# Editing a nanobody against an XRE-family transcriptional regulator

The target was a transcriptional regulator with an XRE-family helix-turn-helix domain, from Pseudochelatococcus contaminans.

Target sequence: MITPTQSKMARAALDWSIRDLARQAAVGVSTVTRFENGQGEPIPATVQAIKLALEAEGIRFTEHGVEMPALGGNDE

Starting nanobody, numbered sequentially like the target: QVQLQESGGGLVQAGGSLRLSCAASGGTLSNYWMGWFRQAPGKEREFVAASSPSGSLTYYADSVRGRFTISRDNAKNTVYLEMNSLKPEDTAVYYCAARPPPPRNVRDPSVWDFWGQGTQVTVSS

Modelled complex:
């Protein structure tokens, strides 16, 4: 599962608000807010939806952060 | 299965502008990476521009950066390529392409799953 910090880093890379992420992940704004603030127990399906929405935009999650694809993308 | 149809090509003088459109049917563009490629006679198809599903990220070939703009209107299920300061070397058939996320090497034509029929752009000197 991605962490709250990784979700915030990915949103910053995309210049997304919490509302933007909630819309793209098809989850509630309060759900994203609670997740990113570390509030309550994370629901795995919700965290996966957030992760998939961010990955669809080209975010790659690393062990310690996030990467955006380079201009022209090179995975070699 | 998404189907793509380009329009807006034509003949234009060097320094001129054109806007290409790519209308999609059979699928929703907000679910796809969208791209533009071009192919000049005797050359391989080359990358021009790409847009992430939300439109938040855009990528350009170096040869067109600053002159071309990819955009999308997900409500109209359409992607655009606005081409300014056109040069004779921009002459090519322009293709719209789509792929489901996540992205891979977007510059590589082989990673794109759906293609339009192409529209001719001719830039005279």
């Amino acid at each position: 599962m991605i962490t709250p910090t990784q979700s915030k880093m990915a949103r910053a890379a995309l210049d997304w608000s919490i509302r933007d992420l909630a819309r793209q992940a098809a989850v509630g704004v309060s759900t994203v807010t609670r997740f990113e603030n570390g509030q309550g127990e994370p629901i795995p399906a919700t965290v996966q939806a957030i992760k998939l929405a961010l990955e669809a935009e080209g975010i790659r999650f690393t062990e310690h952060g996030v990467e955006m694809p380079a201009l022209g993308g090179n995975d070699e | 299965q998404v189907q793509l149809q380009e329009s807006g090509g034509g003949l234009v003088q060097a320094g001129g502008s054109l806007r290409l459109s790519c209308a999609a049917s059979g699928g929703t563009l907000s679910n796809y990476w969208m791209g533009w490629f071009r192919q000049a006679p005797g050359k391989e198809r080359e990358f021009v521009a790409a847009s992430s599903p939300s439109g938040s990220l855009t990528y350009y070939a170096d040869s067109v950066r600053g002159r071309f703009t990819i955009s999308r209107d997900n409500a109209k299920n359409t992607v655009y390529l606005e081409m300014n300061s056109l040069k004779p070397e921009d002459t090519a058939v322009y293709y719209c392409a789509a792929r489901p996320p996540p992205p891979r090497n977007v510059r590589d034509p082989s990673v794109w799953d759906f293609w339009g029929q192409g529209t001719q752009v001719t830039v005279s000197s």

Every structure and every change in binding described here was computed rather than measured.

## Round 1: aspartate in place of Ser52

The predicted binding verdict on aspartate in place of the binder's Ser52: greatly worsened. This CDR2 serine had hydrogen-bonded to the target's Glu57 and rested against it, whereas the variant could not be placed reliably on the target. Aspartate probably traded a hydrogen-bond donor for a repelling negative charge. The starting design remained the reference.

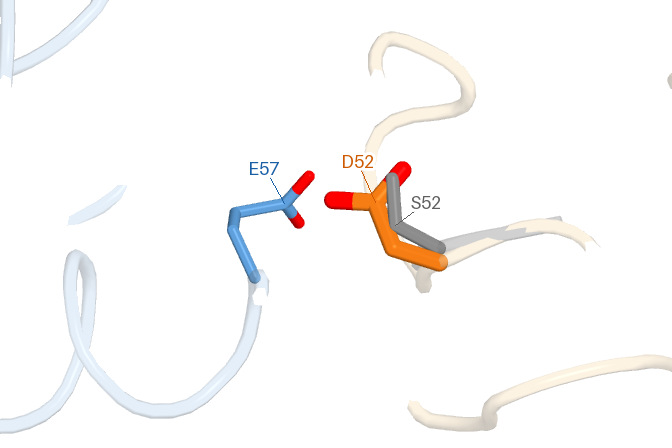
Aspartate in place of Ser52, overlaid on the earlier pose near target Glu57, with the old side chain gray, the new one orange and the target blue. In every panel, a dashed line is a polar contact in that particular model; a bond that most other predictions lack is treated as absent in the text.

## Round 2: proline in place of Ser54, leucine in place of Pro103

Proline in place of Ser54 and leucine in place of Pro103, modeled together, appeared to impair binding severely. No dependable pose emerged, and both were dropped. In CDR2, Ser54 had bonded to the target's Glu57 through both backbone and side chain, while CDR3's Pro103 had lain against the target's Gly58. Proline has neither a backbone NH nor a hydroxyl to donate, a plausible cause, though the leucine may also have contributed.

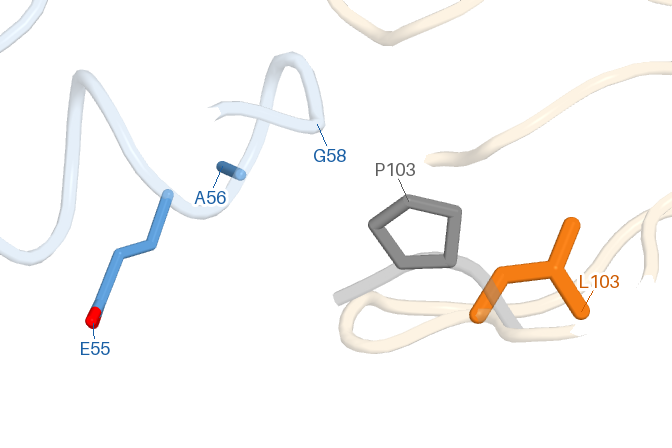
Leucine in place of Pro103, overlaid on the earlier pose near target Glu55, Ala56 and Gly58.

## Round 3: isoleucine in place of Tyr59

By the model's reckoning, the variant with isoleucine in place of Tyr59 bound about as well as the reference. The CDR2 tyrosine had touched the target's Leu71, and isoleucine reached Ala70 too. The pose shifted, however, and the binder's Leu57 exchanged target Leu14 for Leu71. Gains and losses may have canceled, and the edit was not kept.

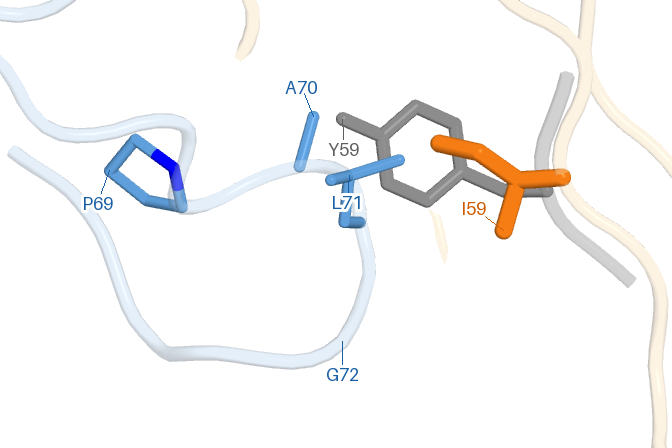
Isoleucine in place of Tyr59, with target Ala70 and Leu71.

## Round 4: histidine in place of Ser54

With histidine in place of Ser54, the predicted interface was plausibly less stable. The serine's bonds to target Glu57 gave way to an uncertain pose, and the edit was discarded. Histidine can donate hydrogen bonds, but its ring probably could not reproduce the close geometry of a small hydroxyl.

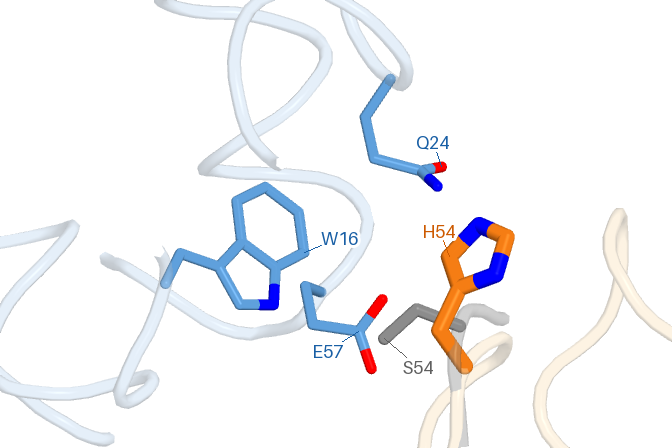
Histidine in place of Ser54, with target Trp16, Gln24 and Glu57.

## Round 5: glycine in place of Ser56, tryptophan in place of Arg104

Introducing glycine in place of Ser56 and tryptophan in place of Arg104 lowered the predicted affinity. Ser56 in CDR2 had hydrogen-bonded to the target's Trp16, and Arg104 in CDR3 had grazed the target's Asp75. The variant had no trustworthy pose and was set aside. Losing the hydroxyl, losing a positive charge near an acid, or adding a bulky ring could each have been responsible.

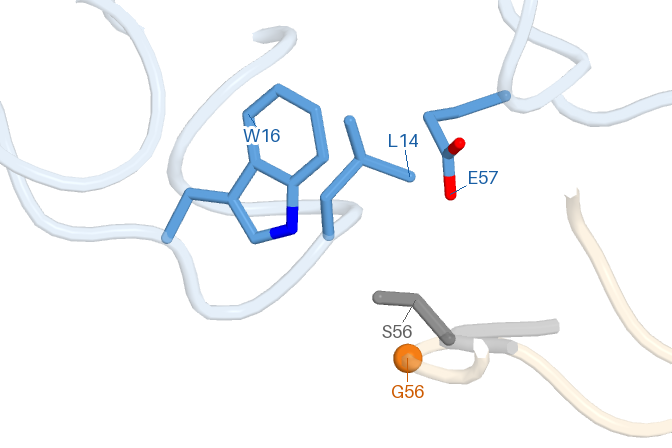
Glycine in place of Ser56, with target Leu14, Trp16 and Glu57.

## Round 6: isoleucine in place of both Leu57 and Val106

For isoleucine in place of both Leu57 and Val106, the computed verdict on binding was an improvement. Like the leucine, CDR2's Ile57 nestled against the target's hydrophobic Leu14 and Met68. Position 106 in CDR3 had no lasting contact before or after. The contacts therefore did not explain the gain, and neither edit could be credited alone. Both were carried forward in the new reference.

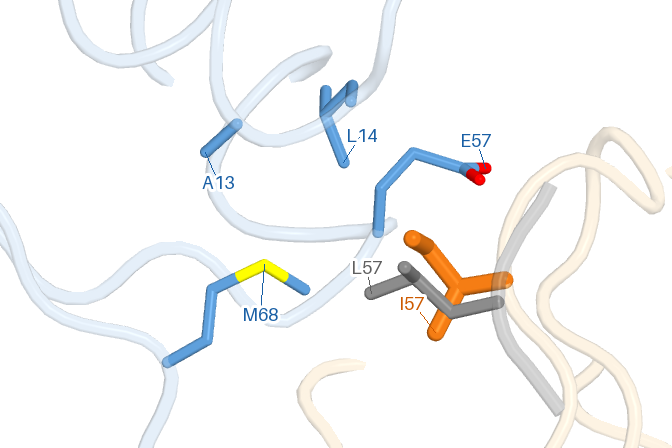
Isoleucine in place of Leu57, with target Ala13, Leu14, Glu57 and Met68.

## Round 7: tyrosine in place of Pro53, arginine in place of Asn105

This round modeled tyrosine in place of Pro53 with arginine in place of Asn105, and the pair appeared to weaken binding sharply. CDR2's Pro53 had only brushed the target's Ala56 and Glu57, and CDR3's Asn105 had no steady partner. The variant found no convincing pose and was dropped. Removing the proline may have disturbed the loop between the binder's Ser52 and Ser54, although the arginine's share was unknown.

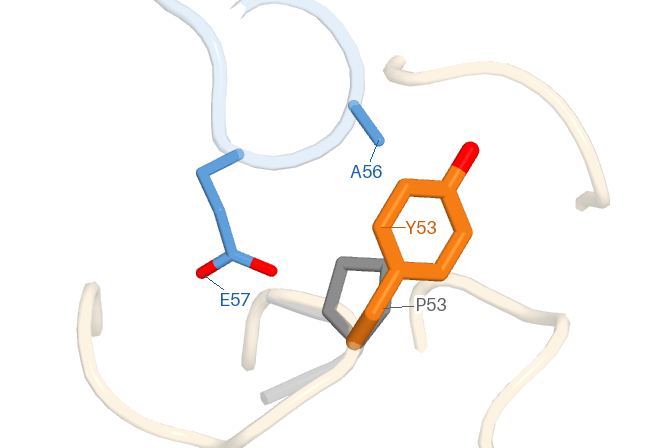
Tyrosine in place of Pro53, overlaid on the earlier pose near target Ala56 and Glu57.

## Round 8: lysine in place of Pro102

The model judged the variant with lysine in place of Pro102 a weaker binder than the reference. This CDR3 proline had lightly touched the target's Glu55. Despite its complementary charge, lysine formed no lasting contact, so it may have cost loop rigidity while returning nothing. Proline stayed.

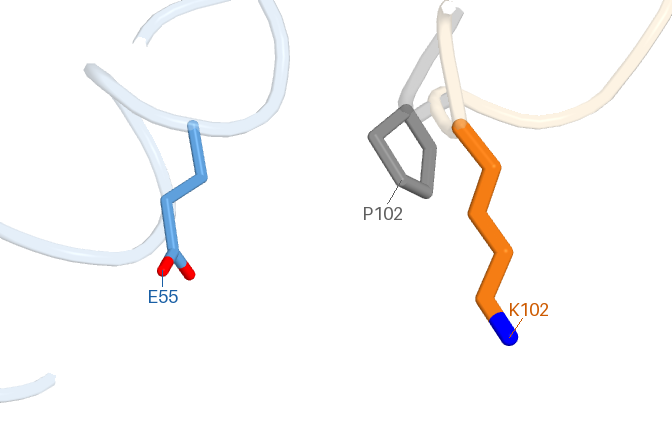
Lysine in place of Pro102, with target Glu55.

## Round 9: valine in place of Gly55

The modeled interface was plausibly less stable with valine in place of Gly55. Both residues barely reached the target's Glu57, so contacts offered no explanation. Glycine permits backbone angles that valine resists, and this CDR2 turn may have needed them. The reference stood.

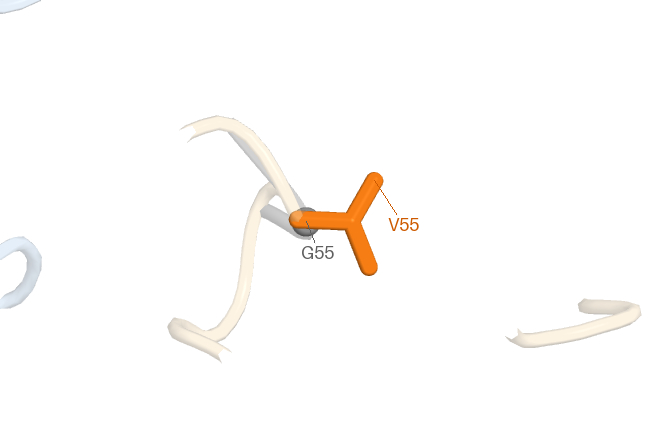
Valine in place of Gly55, with no target residue close enough to be drawn.

## Round 10: glutamate in place of Ser56, methionine in place of Ile106

Putting glutamate in place of Ser56 and methionine in place of Ile106 steeply lowered the expected affinity. The serine had bonded to and leaned on the target's Trp16, while the isoleucine had no regular contact. No reliable pose was found, and neither edit was retained. A longer, acidic side chain near target Glu57 was the likelier culprit, but it was not tested alone.

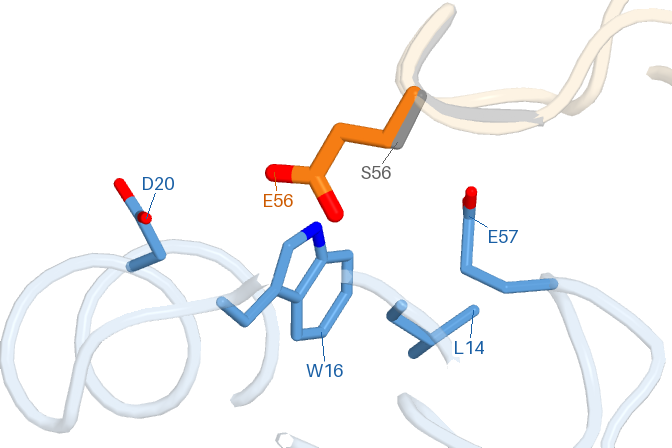
Glutamate in place of Ser56, overlaid on the earlier pose near target Leu14, Trp16, Asp20 and Glu57.

## Round 11: asparagine in place of Ser52

The verdict on asparagine in place of Ser52 was that predicted binding worsened. Asparagine preserved the serine's contacts with target Glu57 and added a bond to that residue's backbone. The binder's Trp33 and Pro53 also gained packing, but its Ser56 lost the hydrogen bond to target Trp16. Together with the aspartate result, this suggested that position 52 suited a small, neutral donor. Serine was kept.

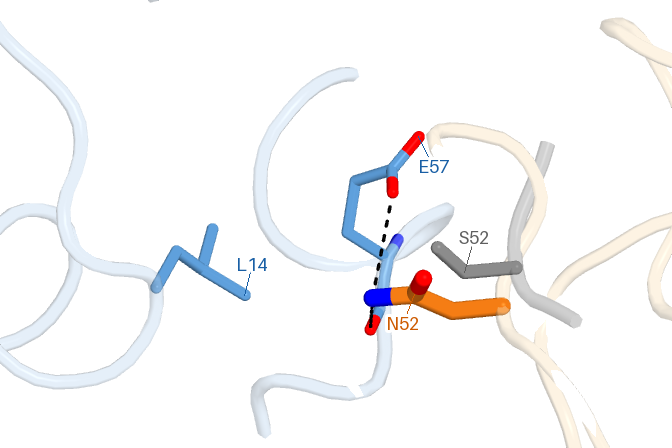
Asparagine in place of Ser52, with target Leu14 and Glu57.

## Round 12: glutamate in place of Pro101

When glutamate was modeled in place of Pro101, it appeared to impair binding. The CDR3 proline had sat against the target's Ala56, whereas glutamate held no steady contact. Contact with target Gly58 passed from the binder's Pro103 to Pro102, and its Pro53 gained packing on target Glu57. A flexible acid was probably a poor match for a small nonpolar spot flanked by glutamates. The edit was rejected.

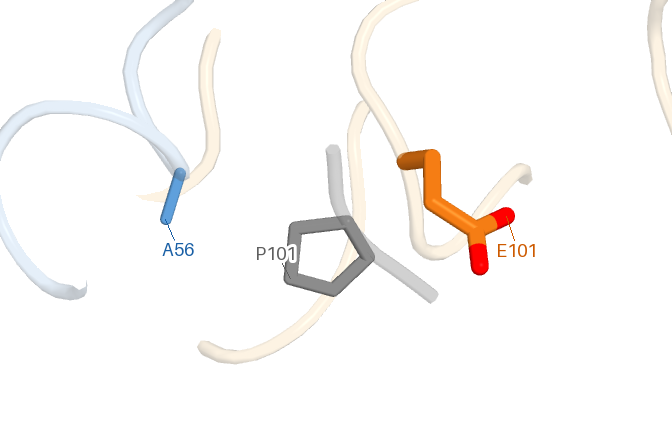
Glutamate in place of Pro101, with target Ala56.

## Round 13: serine in place of Pro53

By the model's estimate, serine in place of Pro53 made a far weaker binder than the reference. The proline's contact with target Ala56 and Glu57 had been slight, yet without it the pose became uncertain. Since even a small replacement fared badly on its own, proline probably mattered by shaping CDR2, and it was retained.

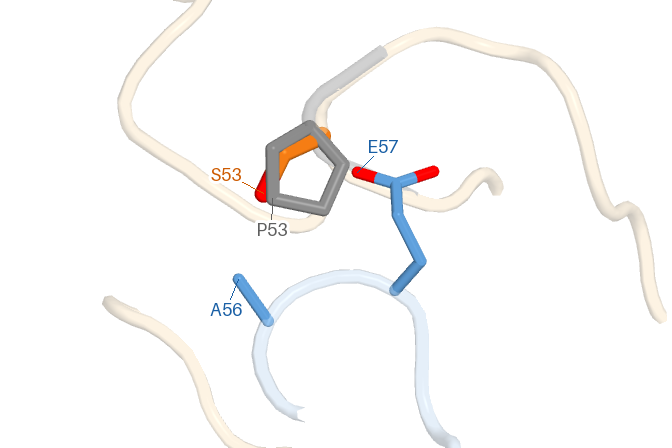
Serine in place of Pro53, with target Ala56 and Glu57.

## Round 14: isoleucine in place of Pro102

After isoleucine was put in place of Pro102, the computed interface was plausibly less stable. A faint touch on target Glu55 became faint touches on Ala56 and Gly58, and the binder's Pro103 lost its hold on that glycine. Charged and hydrophobic replacements had now both fallen short, pointing to a role for proline in loop shape. The reference was unchanged.

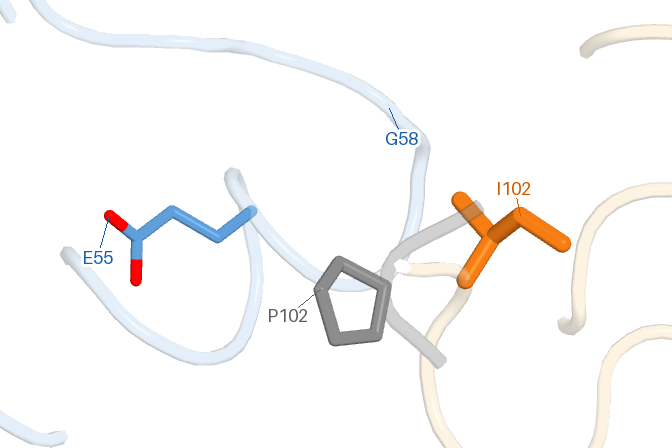
Isoleucine in place of Pro102, with target Glu55 and Gly58.

## Round 15: aspartate in place of Asn105

Introducing aspartate in place of Asn105 left the predicted affinity about the same. Neither residue engaged the target consistently, which may be why a negative charge was tolerated here. The edit was not carried forward.

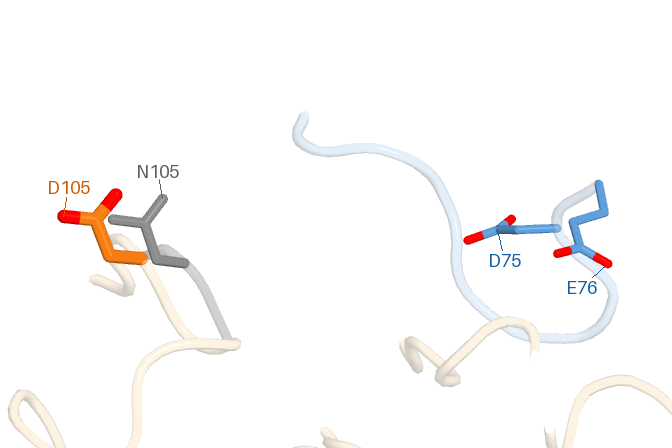
Aspartate in place of Asn105, with target Asp75 and Glu76.

## Round 16: threonine in place of Ser56

The modeled verdict on threonine in place of Ser56: binding improved. Threonine kept the hydrogen bond to target Trp16, though not the serine's packing against it, and the binder's Ser54 gained contact with target Gln24. Unlike glycine or glutamate, threonine preserves a short hydroxyl side chain, and its branching may have steadied the loop. This variant became the reference.

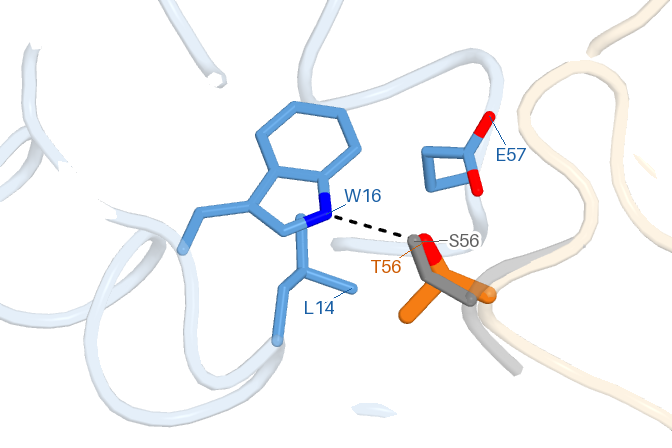
Threonine in place of Ser56, with target Leu14, Trp16 and Glu57.

## Round 17: leucine in place of Tyr59

Modeled next was leucine in place of Tyr59, which appeared to enhance binding greatly. Where tyrosine had met only the target's Leu71, leucine also met Ala70. CDR3 gained hydrogen bonds to the target's acidic tail, from Arg104 to the backbone of Glu76 and from the backbone of Asn105 to Asp75. Meanwhile, the binder's Trp33 and Pro103 let go of target Leu71, and its Ser54 left target Gln24.

Isoleucine had reached the same two target residues in an earlier background without benefit, so touching Ala70 was probably not enough. Leucine's particular shape may have let the tail settle against CDR3. The edit was adopted into the reference.

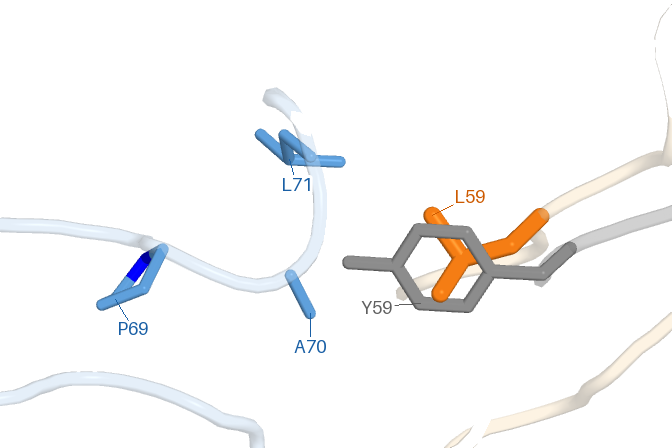
Leucine in place of Tyr59, with target Pro69, Ala70 and Leu71.

## Round 18: arginine in place of Ile57

The model rated the variant with arginine in place of Ile57 a weaker binder than the reference. Arginine kept the isoleucine's contacts with target Leu14 and Met68, reached Leu71, and bonded to the backbones of target Glu57 and Pro69. The binder's Trp33 and Ser54 also regained contacts. However, its Ser52 lost packing on target Glu57, Leu59 left target Ala70, and Arg104 lost its bond to target Glu76. A long, charged residue on this hydrophobic patch seemingly disrupted more than it added, and isoleucine stayed.

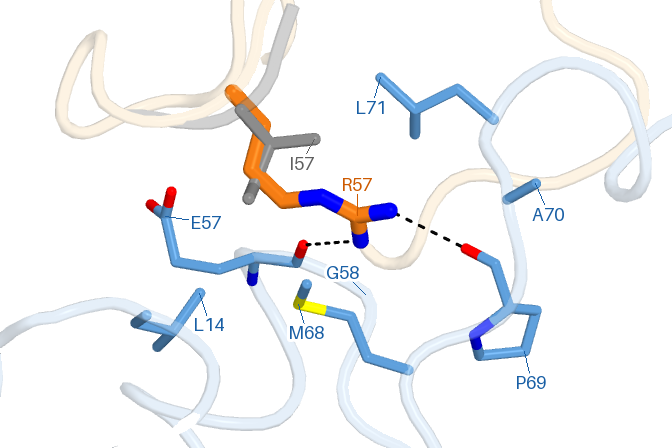
Arginine in place of Ile57, with target Leu14, Glu57, Met68, Pro69 and Leu71.

## The resulting design

The best design was that of round 17, with threonine in place of Ser56, leucine in place of Tyr59, and isoleucine in place of both Leu57 and Val106. It was predicted to bind far better than the start, with a confidently modeled interface.

Final sequence: QVQLQESGGGLVQAGGSLRLSCAASGGTLSNYWMGWFRQAPGKEREFVAASSPSGTITLYADSVRGRFTISRDNAKNTVYLEMNSLKPEDTAVYYCAARPPPPRNIRDPSVWDFWGQGTQVTVSS

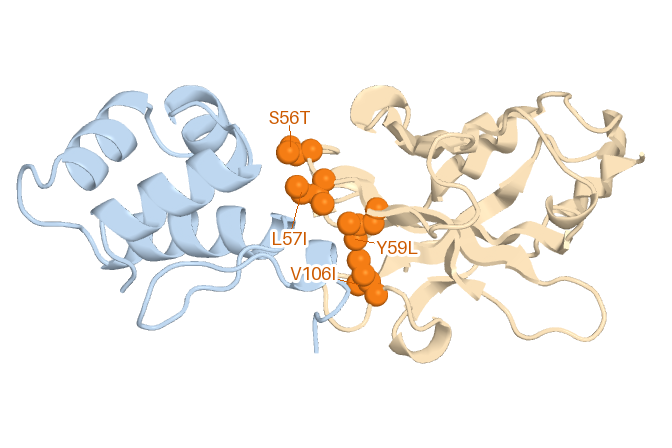
The whole final complex, with the target pale blue, the binder pale orange and the side chains that differ from the start as orange spheres.

## What this target wanted from a binder

The predictions favored small hydroxyl side chains in CDR2: Ser52 and Ser54 bonding to the target's helical Glu57, and Thr56 bonding to its loop residue Trp16. The binder's Trp33, never varied, packed on that glutamate and bonded to the backbone of target Ala56. Alongside these, the predictions favored aliphatic residues, with Ile57 on target Leu14 and Met68, and Leu59 on target Ala70 and Leu71.

In CDR3, Pro101 and Pro103 covered target Ala56 and Gly58. Binder residues 104 to 106 held the target's Asp75 and Glu76, largely through bonds involving backbone atoms, while Arg107 bonded to the backbone of target Ala70.

The predictions argued against acidic or bulky replacements near target Glu57, against arginine at binder position 57, and against replacing the binder's Pro53, Gly55, Pro101 or Pro102, which probably shaped its loops. Extra hydrogen bonds were not favored when they came at the expense of existing ones.